# Fitting an antibody Fv to a DUF3219 protein from Jeotgalicoccus

The site on this target, a DUF3219 domain-containing protein from Jeotgalicoccus, poses a problem of mixed chemistry. Its strands carry aliphatic side chains alongside carboxylates and an arginine, with more acids on a helix and a small polar loop nearby. A binder has to cover nonpolar surface without stripping water from charges that it cannot pair.

Structures and outcomes here are computed, not measured: each mutation's effect is inferred from how a structure prediction model rates the interface.

Target sequence: MAMDIIVLDDLTLEVKELKRDEGEGTVYIEFDVASEDYHNLSEHLYKEEFLVRLPGSNNEEFNAKIINYSTSLDNLYEEDNVGEYHITLKEEK

Starting Fv: VH: EVTLKESGPALVKPTQTLTLTCTFSGFSISTSPPIVGWIRQPPGKALEWLANIWGSISKHYNPSLKNRLTISKDTSKNQVVLTMTNMDPVDTATYYCARIKGLENIVWGQGTMVTVSS VL: DIQMTQSPSSLSASVGDRVTITCLASEDVYNWLAWYQQKPGKAPKLLIYAADNLKSGVPSRFSGSGSGTDYTLTISSLQPEDFATYYCQQLRRYPFTFGGGTKVEIK

Modelled complex:
């Protein structure tokens, strides 16, 4: 499985989907989370606003805000379970 | 200040399993999960990537060594562990761990030399 | 897998020379490429991140350039402490492959 890397401030995420809509100024990401990582990752995502760094020819970075956030919560609190985060970021400018 | 230190046996016999640990100081691997990886370098040869772990479940291995490698983290000891099975003299190398956080924060350990011989 | 072809494998140069080292990726790595310097017996040291960003504390005579599949490390005026082996590494997709290295020797 090919994984993209996206950086939010100093948080590195391995995402399995990264879709950018330049017309809407949005970035959609999907990534998997083990139940044991859930608490720590959610603490980092809580602040809602980030400097986003994406792969690109210009080393592009921009400020963004989380405008949509959902997870597959089923069984995330059981050991060895894997959940999926779905996040949409909106560029601020 | 963040430092990484590799530890494990300096000498391993052919067919044995190598276990290496990377111990972090000045940084907890349970917080913002970084990418932690292992790289080796045979004497006089190029760097070869072995494995990476992100979080607890995102693990990636060098395809040519895939069946021989296992990477894991032990957050209670602030360590990342690599095991490599069926060691052979061609696996003699210096083994490094490294941490990638963001794009600009790449920290390497000093390396540990592992010799595989009878 | 993304193959990284680094050239030359070695070069001889004099102090003060301009040195260029190239890495060719088998597919676009979108500037997610690092350059390292390694001296004998030491771990690699990061010089350039994201293709063209100089790591803090690295002398300004080092620079990175390129995009897409073609990347270059330049030393504008070679110094005695720059004789080392240099590696590129792509950080776009697993496996995070390295170039084969370039040994820079004194002439």
């Amino acid at each position: 499985m090919a994984m993209d890397i996206i950086v939010l401030d100093d948080l590195t995420l391995e995402v399995k989907e990264l879709k950018r809509d330049e017309g809407e100024g949005t970035v959609y990401i999907e990534f998997d989370v083990a139940s044991e990582d859930y608490h720590n990752l959610s603490e980092h995502l809580y602040k809602e606003e980030f400097l986003v760094r994406l792969p690109g020819s210009n080393n592009e970075e921009f400020n963004a805000k989380i405008i949509n956030y959902s997870t597959s919560l089923d069984n995330l609190y059981e050991e060895d379970n894997v959940g999926e985060y779905h996040i949409t970021l909106k560029e601020e400018k | 200040e963040v430092t990484l230190k590799e530890s494990g046996p300096a000498l391993v016999k052919p067919t044995q399993t190598l276990t290496l640990t990377c111990t972090f100081s000045g940084f907890s691997i349970s917080t913002s999960p970084p990418i932690v990886g292992w790289i080796r370098q045979p004497p006089g040869k190029a760097l070869e990537w072995l494995a990476n772990i992100w979080g607890s479940i995102s693990k990636h291995y060098n395809p040519s060594l895939k069946n021989r490698l296992t990477i894991s983290k032990d957050t209670s000891k602030n360590q990342v562990v690599l095991t490599m099975t069926n060691m052979d003299p061609v696996d003699t190398a210096t083994y490094y761990c490294a941490r990638i956080k963001g794009l600009e924060n790449i920290v390497w350990g000093q390396g540990t030399m592992v010799t595989v011989s009878s | 897998d993304i193959q990284m072809t680094q050239s030359p494998s070695s070069l001889s140069a004099s102090v003060g020379d301009r040195v260029t080292i190239t890495c060719l990726a088998s597919e676009d790595v979108y500037n997610w490429l690092a350059w390292y310097q390694q001296k004998p017996g030491k771990a690699p040291k990061l010089l350039i991140y994201a293709a063209d960003n100089l790591k803090s504390g690295v002398p300004s005579r080092f620079s990175g350039s390129g995009s897409g599949t073609d990347y270059t490390l330049t030393i504008s005026s070679l110094q005695p402490e720059d004789f080392a082996t240099y590696y590129c590494q792509q950080l776009r997709r697993y496996p995070f492959t390295f170039g084969g290295g370039t040994k820079v020797e004194i002439k």

Binder residues carry HC or LC for the heavy or light chain, and unprefixed residues belong to the target. Numbering is sequential along each chain and follows no antibody scheme. Each candidate is made from the running best, initially the starting Fv.

## 1. LC Y30T

LC Y30, in CDR-L1, rests against target G56. With threonine there, the candidate ranks about the same, and the running best is unchanged.

Threonine touches P55 and G56. Elsewhere, HC G102 gains a backbone hydrogen bond with D10 and LC W32 reaches V7, while LC D52 loses its hydrogen bond to N59. An aromatic ring appears optional here.

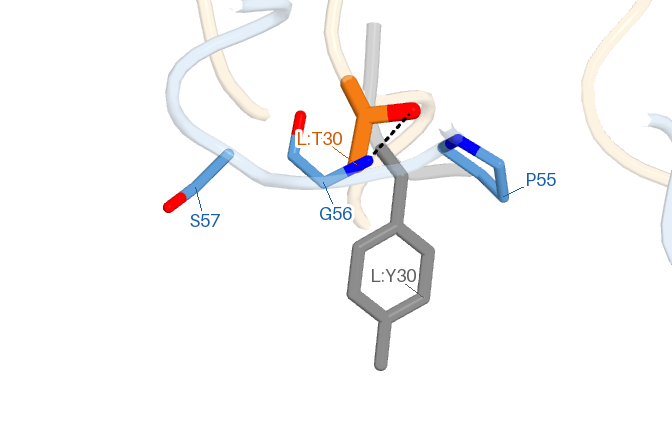
LC Y30T beside target P55, G56 and S57, with the old side chain gray, the new one orange and target residues blue. In every panel, a dashed line is a polar contact in that particular model; the text counts only contacts that most of the models share.

## 2. LC R93K

LC R93, in CDR-L3, lies against target A2. Lysine leaves predicted binding essentially unchanged and is not carried forward.

The A2 contact persists, suggesting that either long, positive side chain can supply it.

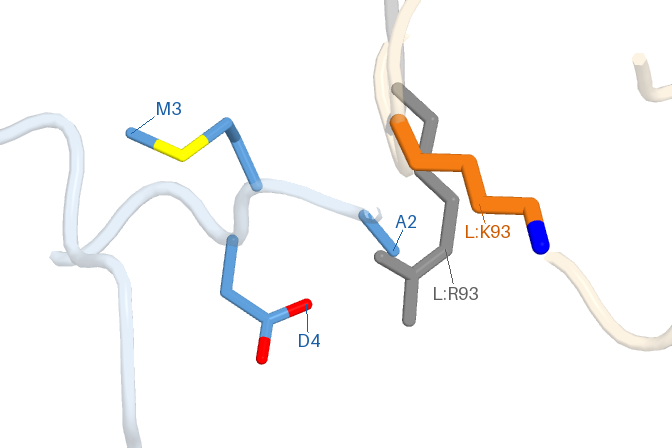
LC R93K near target A2, M3 and D4.

## 3. HC S58N

HC S58, in CDR-H2, hydrogen bonds to target E14. The asparagine candidate ranks better and becomes the running best.

Asparagine bonds to the backbone of D32 instead, and neighboring HC I57 gains packing against V33. The longer amide probably reaches a backbone group that serine cannot, helping the loop settle against that strand.

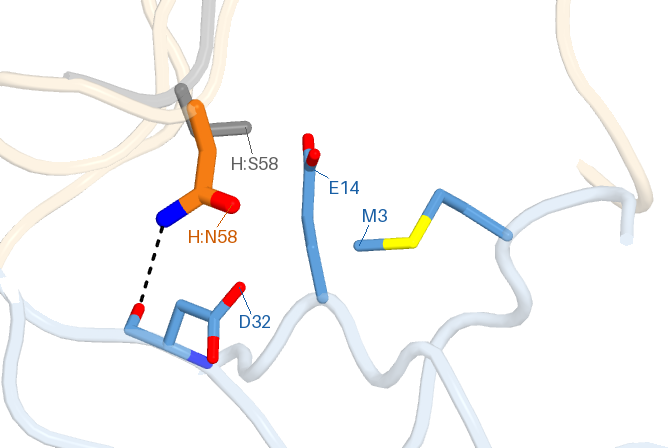
HC S58N with target M3, E14 and D32.

## 4. HC H60N

HC H60, also in CDR-H2, touches target M3 and hydrogen bonds to E14. Changing it to asparagine makes predicted binding far weaker, so histidine stays.

The model cannot place this candidate reliably, leaving no new contacts to interpret. Asparagine may be too short to serve E14 as histidine does, but that is conjecture.

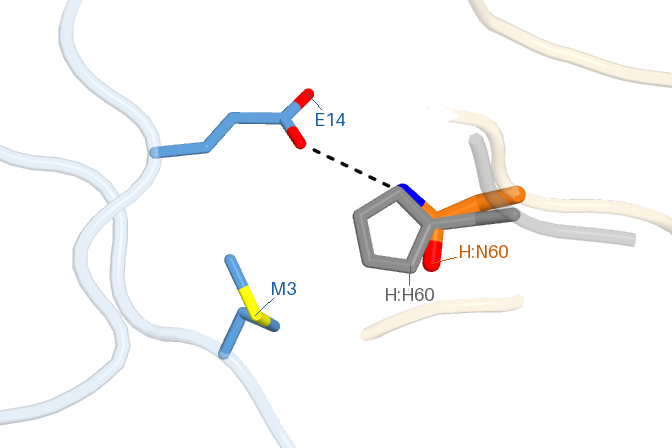
HC H60N with target M3 and E14.

## 5. LC R92E

LC R92, in CDR-L3, forms a salt bridge with target D4 and leans on P55. The charge reversal ranks worse and is dropped.

Glutamate makes a hydrogen bond to the G56 backbone in place of those contacts. Packing also disappears between HC W54 and T12, HC I57 and A34, and LC W32 and I5. The likely cause is that an acid cannot pair with D4, and losing this anchor loosens the wider interface.

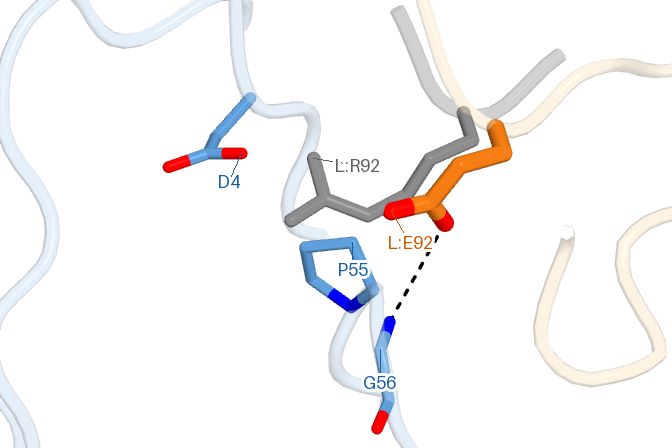
LC R92E near target D4, P55 and G56.

## 6. LC W32Y

LC W32, in CDR-L1, covers a nonpolar patch formed by target I5, V7, L54 and P55. Predicted binding is weaker with tyrosine, and the running best keeps tryptophan.

Tyrosine touches only G56, and the binder shifts. HC K101 trades its D10 salt bridge for a bond to that residue's backbone, while hydrogen bonds from HC G102 to T12 and LC D52 to N59 vanish. New packing of HC L103 on P55 and LC Y49 on N59 evidently does not compensate. The smaller ring probably cannot span the patch.

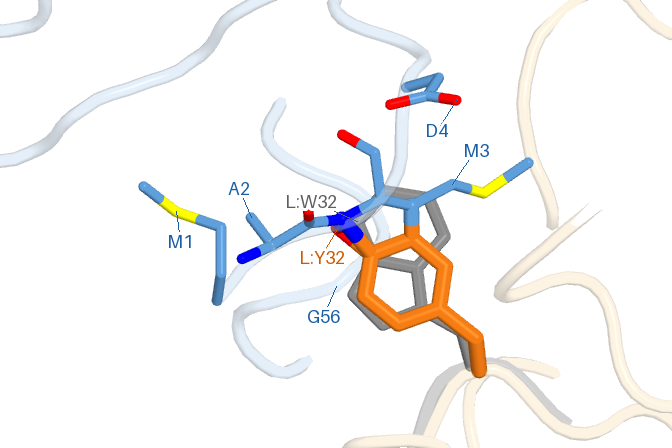
LC W32Y with target M1, A2, M3, D4 and G56, the old binder overlaid on the new pose.

## 7. HC S56T

HC S56, in CDR-H2, hydrogen bonds to the helix residues E36 and D37 and also rests against E36. Threonine ranks about level, so serine remains.

Threonine preserves the D37 bonds and E36 packing but lacks the E36 hydrogen bond. That bond may be worth little, since water can also satisfy an exposed carboxylate.

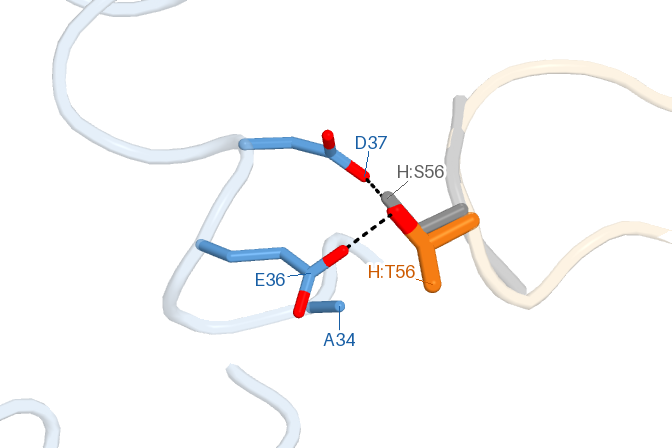
HC S56T beside target A34, E36 and D37.

## 8. LC A50L

LC A50, in CDR-L2, only grazes target N59. Leucine makes no appreciable difference to the ranking and is not kept.

It merely brushes R53 and N59, although the HC G102 backbone gains a hydrogen bond to R53. The extra hydrocarbon seems to find little to bury among these polar neighbors.

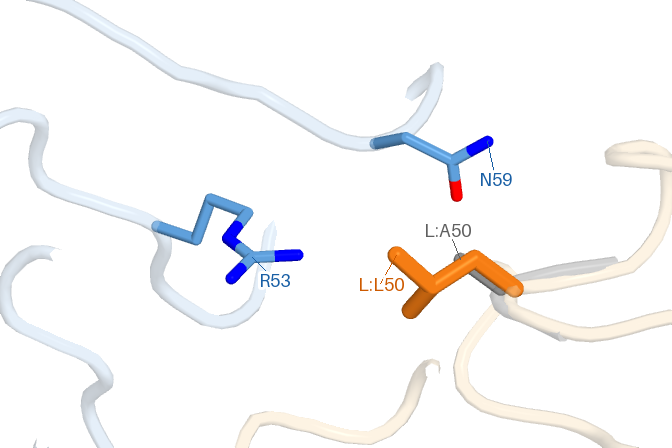
LC A50L near target R53 and N59.

## 9. HC P33I

HC P33, in CDR-H1, makes only glancing contact with target L11, T12 and L41. With isoleucine, predicted binding is stronger, and the mutation joins HC S58N in the running best.

Isoleucine packs properly against L41 on the helix. Its branched side chain probably fills nonpolar space that proline leaves open, though freeing the backbone from the proline ring could also contribute.

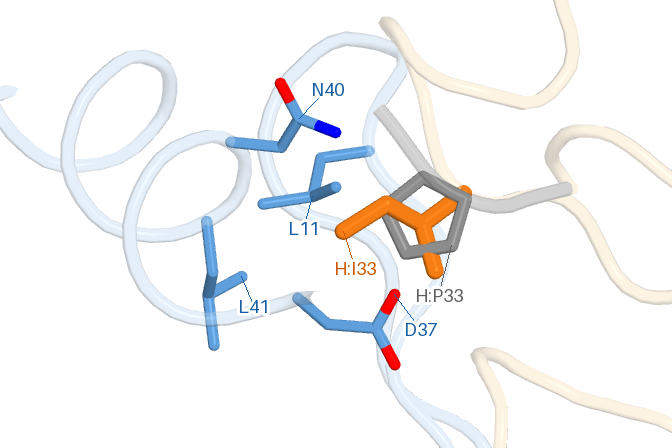
HC P33I with target L11, D37, N40 and L41.

## 10. HC H60Y

In the running best, HC H60 hydrogen bonds to target E14. Tyrosine at this position ranks far worse and is discarded.

It lies against M3 and E14 without making that bond, while HC L103 gains contact with R53. Taken with the asparagine result, this suggests that histidine places a polar group at just the distance and angle E14 needs, and that added packing is no substitute.

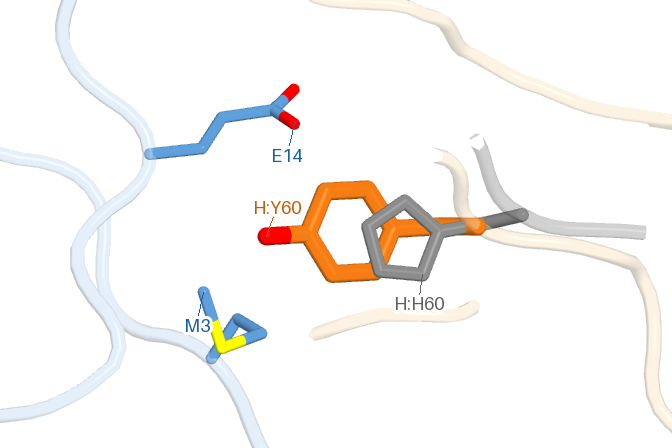
HC H60Y beside target M3 and E14.

## 11. HC W54L

HC W54, in CDR-H2, contacts target T12, L13, E14 and F31 and hydrogen bonds to the T12 backbone. The leucine candidate ranks better and takes over as the running best.

Leucine retains only the T12 and E14 packing. HC N58 and HC H60 now press against E14, and HC L103 against R53, while the hydrogen bonds from HC N58 to D32 and HC G102 to T12 are lost. The contacts alone do not clearly explain the gain. A smaller side chain may let CDR-H2 close more snugly around E14.

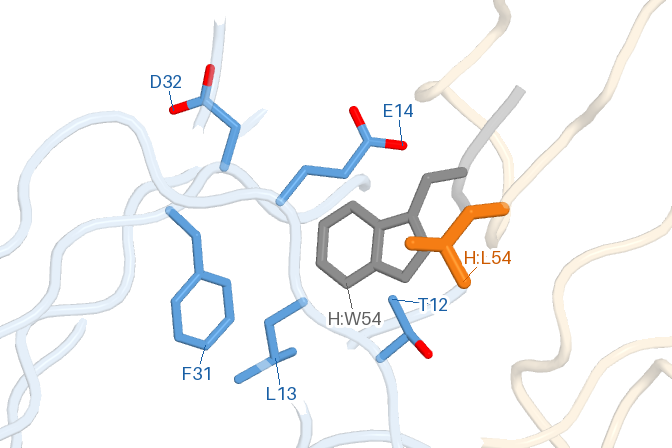
HC W54L with target T12, L13, E14, F31 and D32.

## 12. LC F96V

LC F96, in CDR-L3, sits against target I5. Valine gives weaker predicted binding, so phenylalanine is retained.

Valine makes no lasting target contact. LC W32 loses I6 and V7, and LC Y30 loses P55, while LC R92, LC R93 and LC Y94 pick up contacts around A2 and M3. Valine is hydrophobic too, but apparently lacks the reach to cover I5.

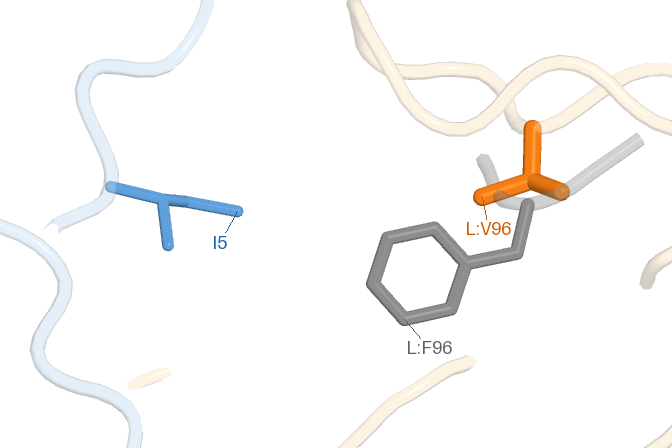
LC F96V with target I5.

## 13. LC Y94T

LC Y94, in CDR-L3, lies across target I5 and E14 and hydrogen bonds to E14. With threonine the candidate ranks far worse, and the running best stands.

Threonine scarcely reaches A2 and E14, although HC L54 gains contact with L13. Both side chains have a hydroxyl, but tyrosine probably matters because its ring covers I5 while delivering that hydroxyl to the carboxylate.

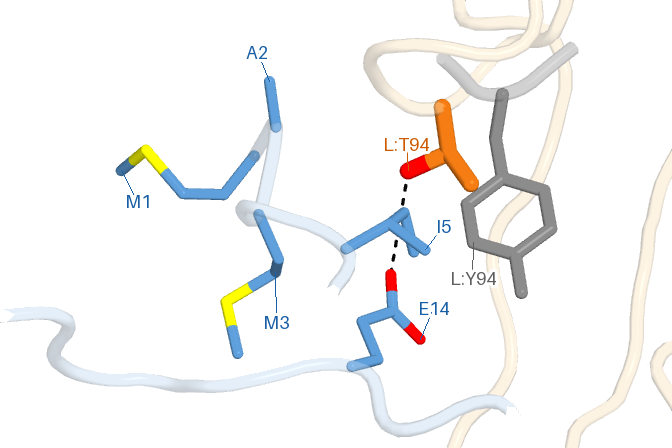
LC Y94T near target M1, A2, M3, I5 and E14.

## 14. HC G102N

HC G102, in CDR-H3, forms a backbone-to-backbone hydrogen bond with target D10. Predicted binding is much weaker with asparagine, so glycine stays.

Asparagine touches V7 and D10, and its backbone bonds to R53 instead. HC E104 gains packing on R53 but also comes close to the like-charged E61. Contacts of HC I33 with L41, HC L103 with R53, and LC Y30 with P55 are lost. A side chain here likely crowds the strand and displaces the loop.

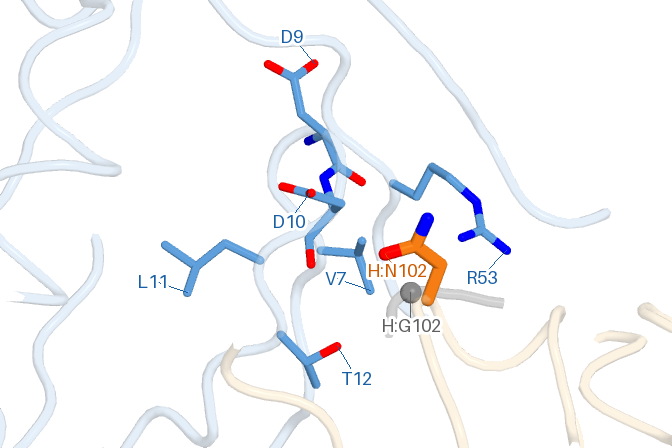
HC G102N among target V7, D9, D10, L11, T12 and R53.

## 15. LC Y30H

LC Y30 now rests on target P55 and G56. Histidine leaves the ranking about where it is and is not adopted.

It keeps both contacts, touches E60, and hydrogen bonds to E60 and the G56 backbone. These bonds may only repay the cost of displacing water. As with threonine, the position looks tolerant.

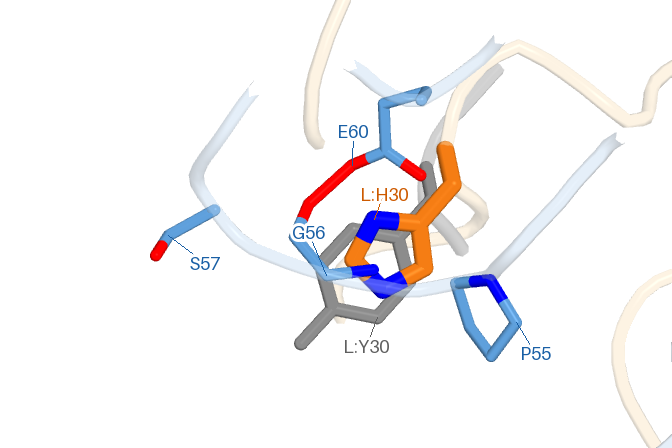
LC Y30H beside target P55, G56, S57 and E60.

## 16. LC W32V

In the running best, LC W32 spans target I5, I6, V7, R53 and P55. The valine candidate ranks far worse and is set aside.

Valine only skims P55 and G56, and the binder changes position. HC I33 loses L41, HC H60 loses its packing on E14, and HC G102 loses its D10 bond, while HC L54 gains L13 and HC L103 gains P55. The broad indole seems to help seat both chains.

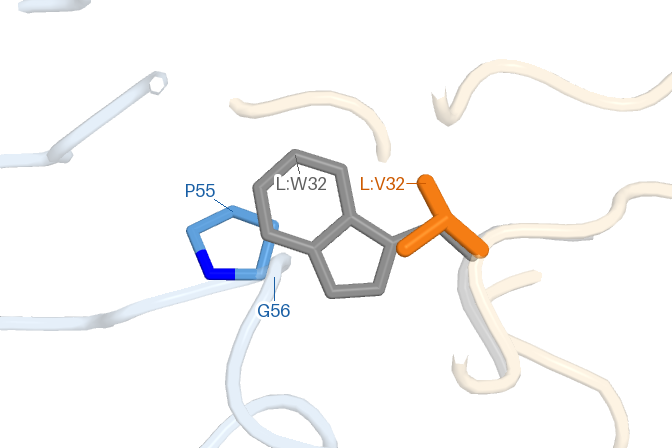
LC W32V with target P55 and G56, the old binder overlaid on the new pose.

## 17. LC W32Y

This mutation returns on a background that includes HC P33I and HC W54L, where LC W32 contacts target I5, I6, V7, R53 and P55. Predicted binding is far weaker, and tryptophan remains.

Tyrosine holds only P55. LC Y30 loses P55 and LC F96 loses I5, although the backbones of HC T31 and HC S32 gain hydrogen bonds to N40. Every replacement tried here gives up I5 and V7, which points to the size of the indole as the important feature.

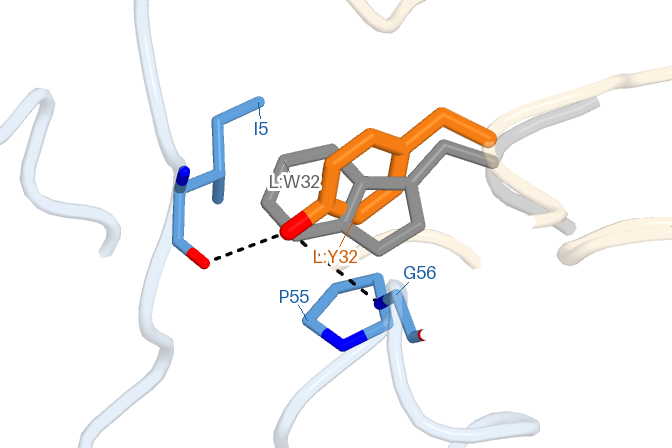
LC W32Y with target I5, P55 and G56, the old binder overlaid on the new pose.

## The best design and what the target favors

The overall best is candidate 11, carrying HC P33I, HC W54L and HC S58N with an unchanged light chain. It ranks far better than the start, although its predicted interface is only moderately confident.

Final Fv: VH: EVTLKESGPALVKPTQTLTLTCTFSGFSISTSIPIVGWIRQPPGKALEWLANILGSINKHYNPSLKNRLTISKDTSKNQVVLTMTNMDPVDTATYYCARIKGLENIVWGQGTMVTVSS VL: DIQMTQSPSSLSASVGDRVTITCLASEDVYNWLAWYQQKPGKAPKLLIYAADNLKSGVPSRFSGSGSGTDYTLTISSLQPEDFATYYCQQLRRYPFTFGGGTKVEIK

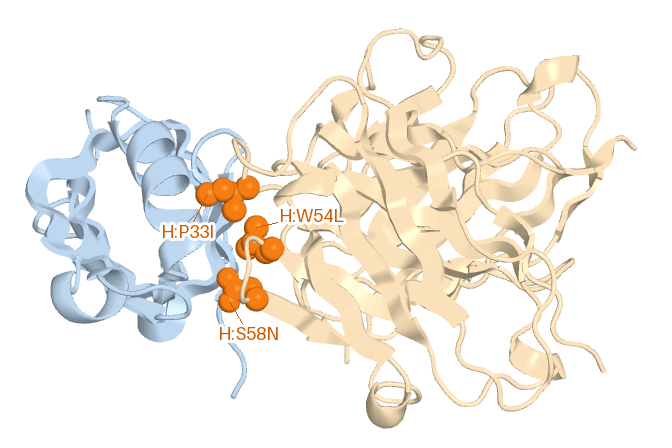
The whole final complex, with the target pale blue, the binder pale orange and side chains that differ from the start as orange spheres.

The predictions favor large aromatics over the nonpolar patch around target I5, V7 and P55, supplied by LC W32, LC Y94 and LC F96. They also favor well-placed hydrogen bonding partners for E14, from HC H60 and LC Y94, a positive charge at LC 92 facing D4, and glycine at HC 102 against the D10 backbone. Salt bridges from HC K73 to D37, HC K101 to D10 and HC E104 to R53 appear in the final model, but no candidate tests them directly.

Around that core, the preferred residues are a branched aliphatic at HC 33 for L41, leucine over tryptophan at HC 54, and asparagine over serine at HC 58. LC 30, LC 50, LC 93 and HC 56 accept the mutations tried without benefit. For stronger predicted binding, avoid shrinking the aromatics over I5, replacing HC H60, putting an acid opposite D4 or adding bulk at HC 102.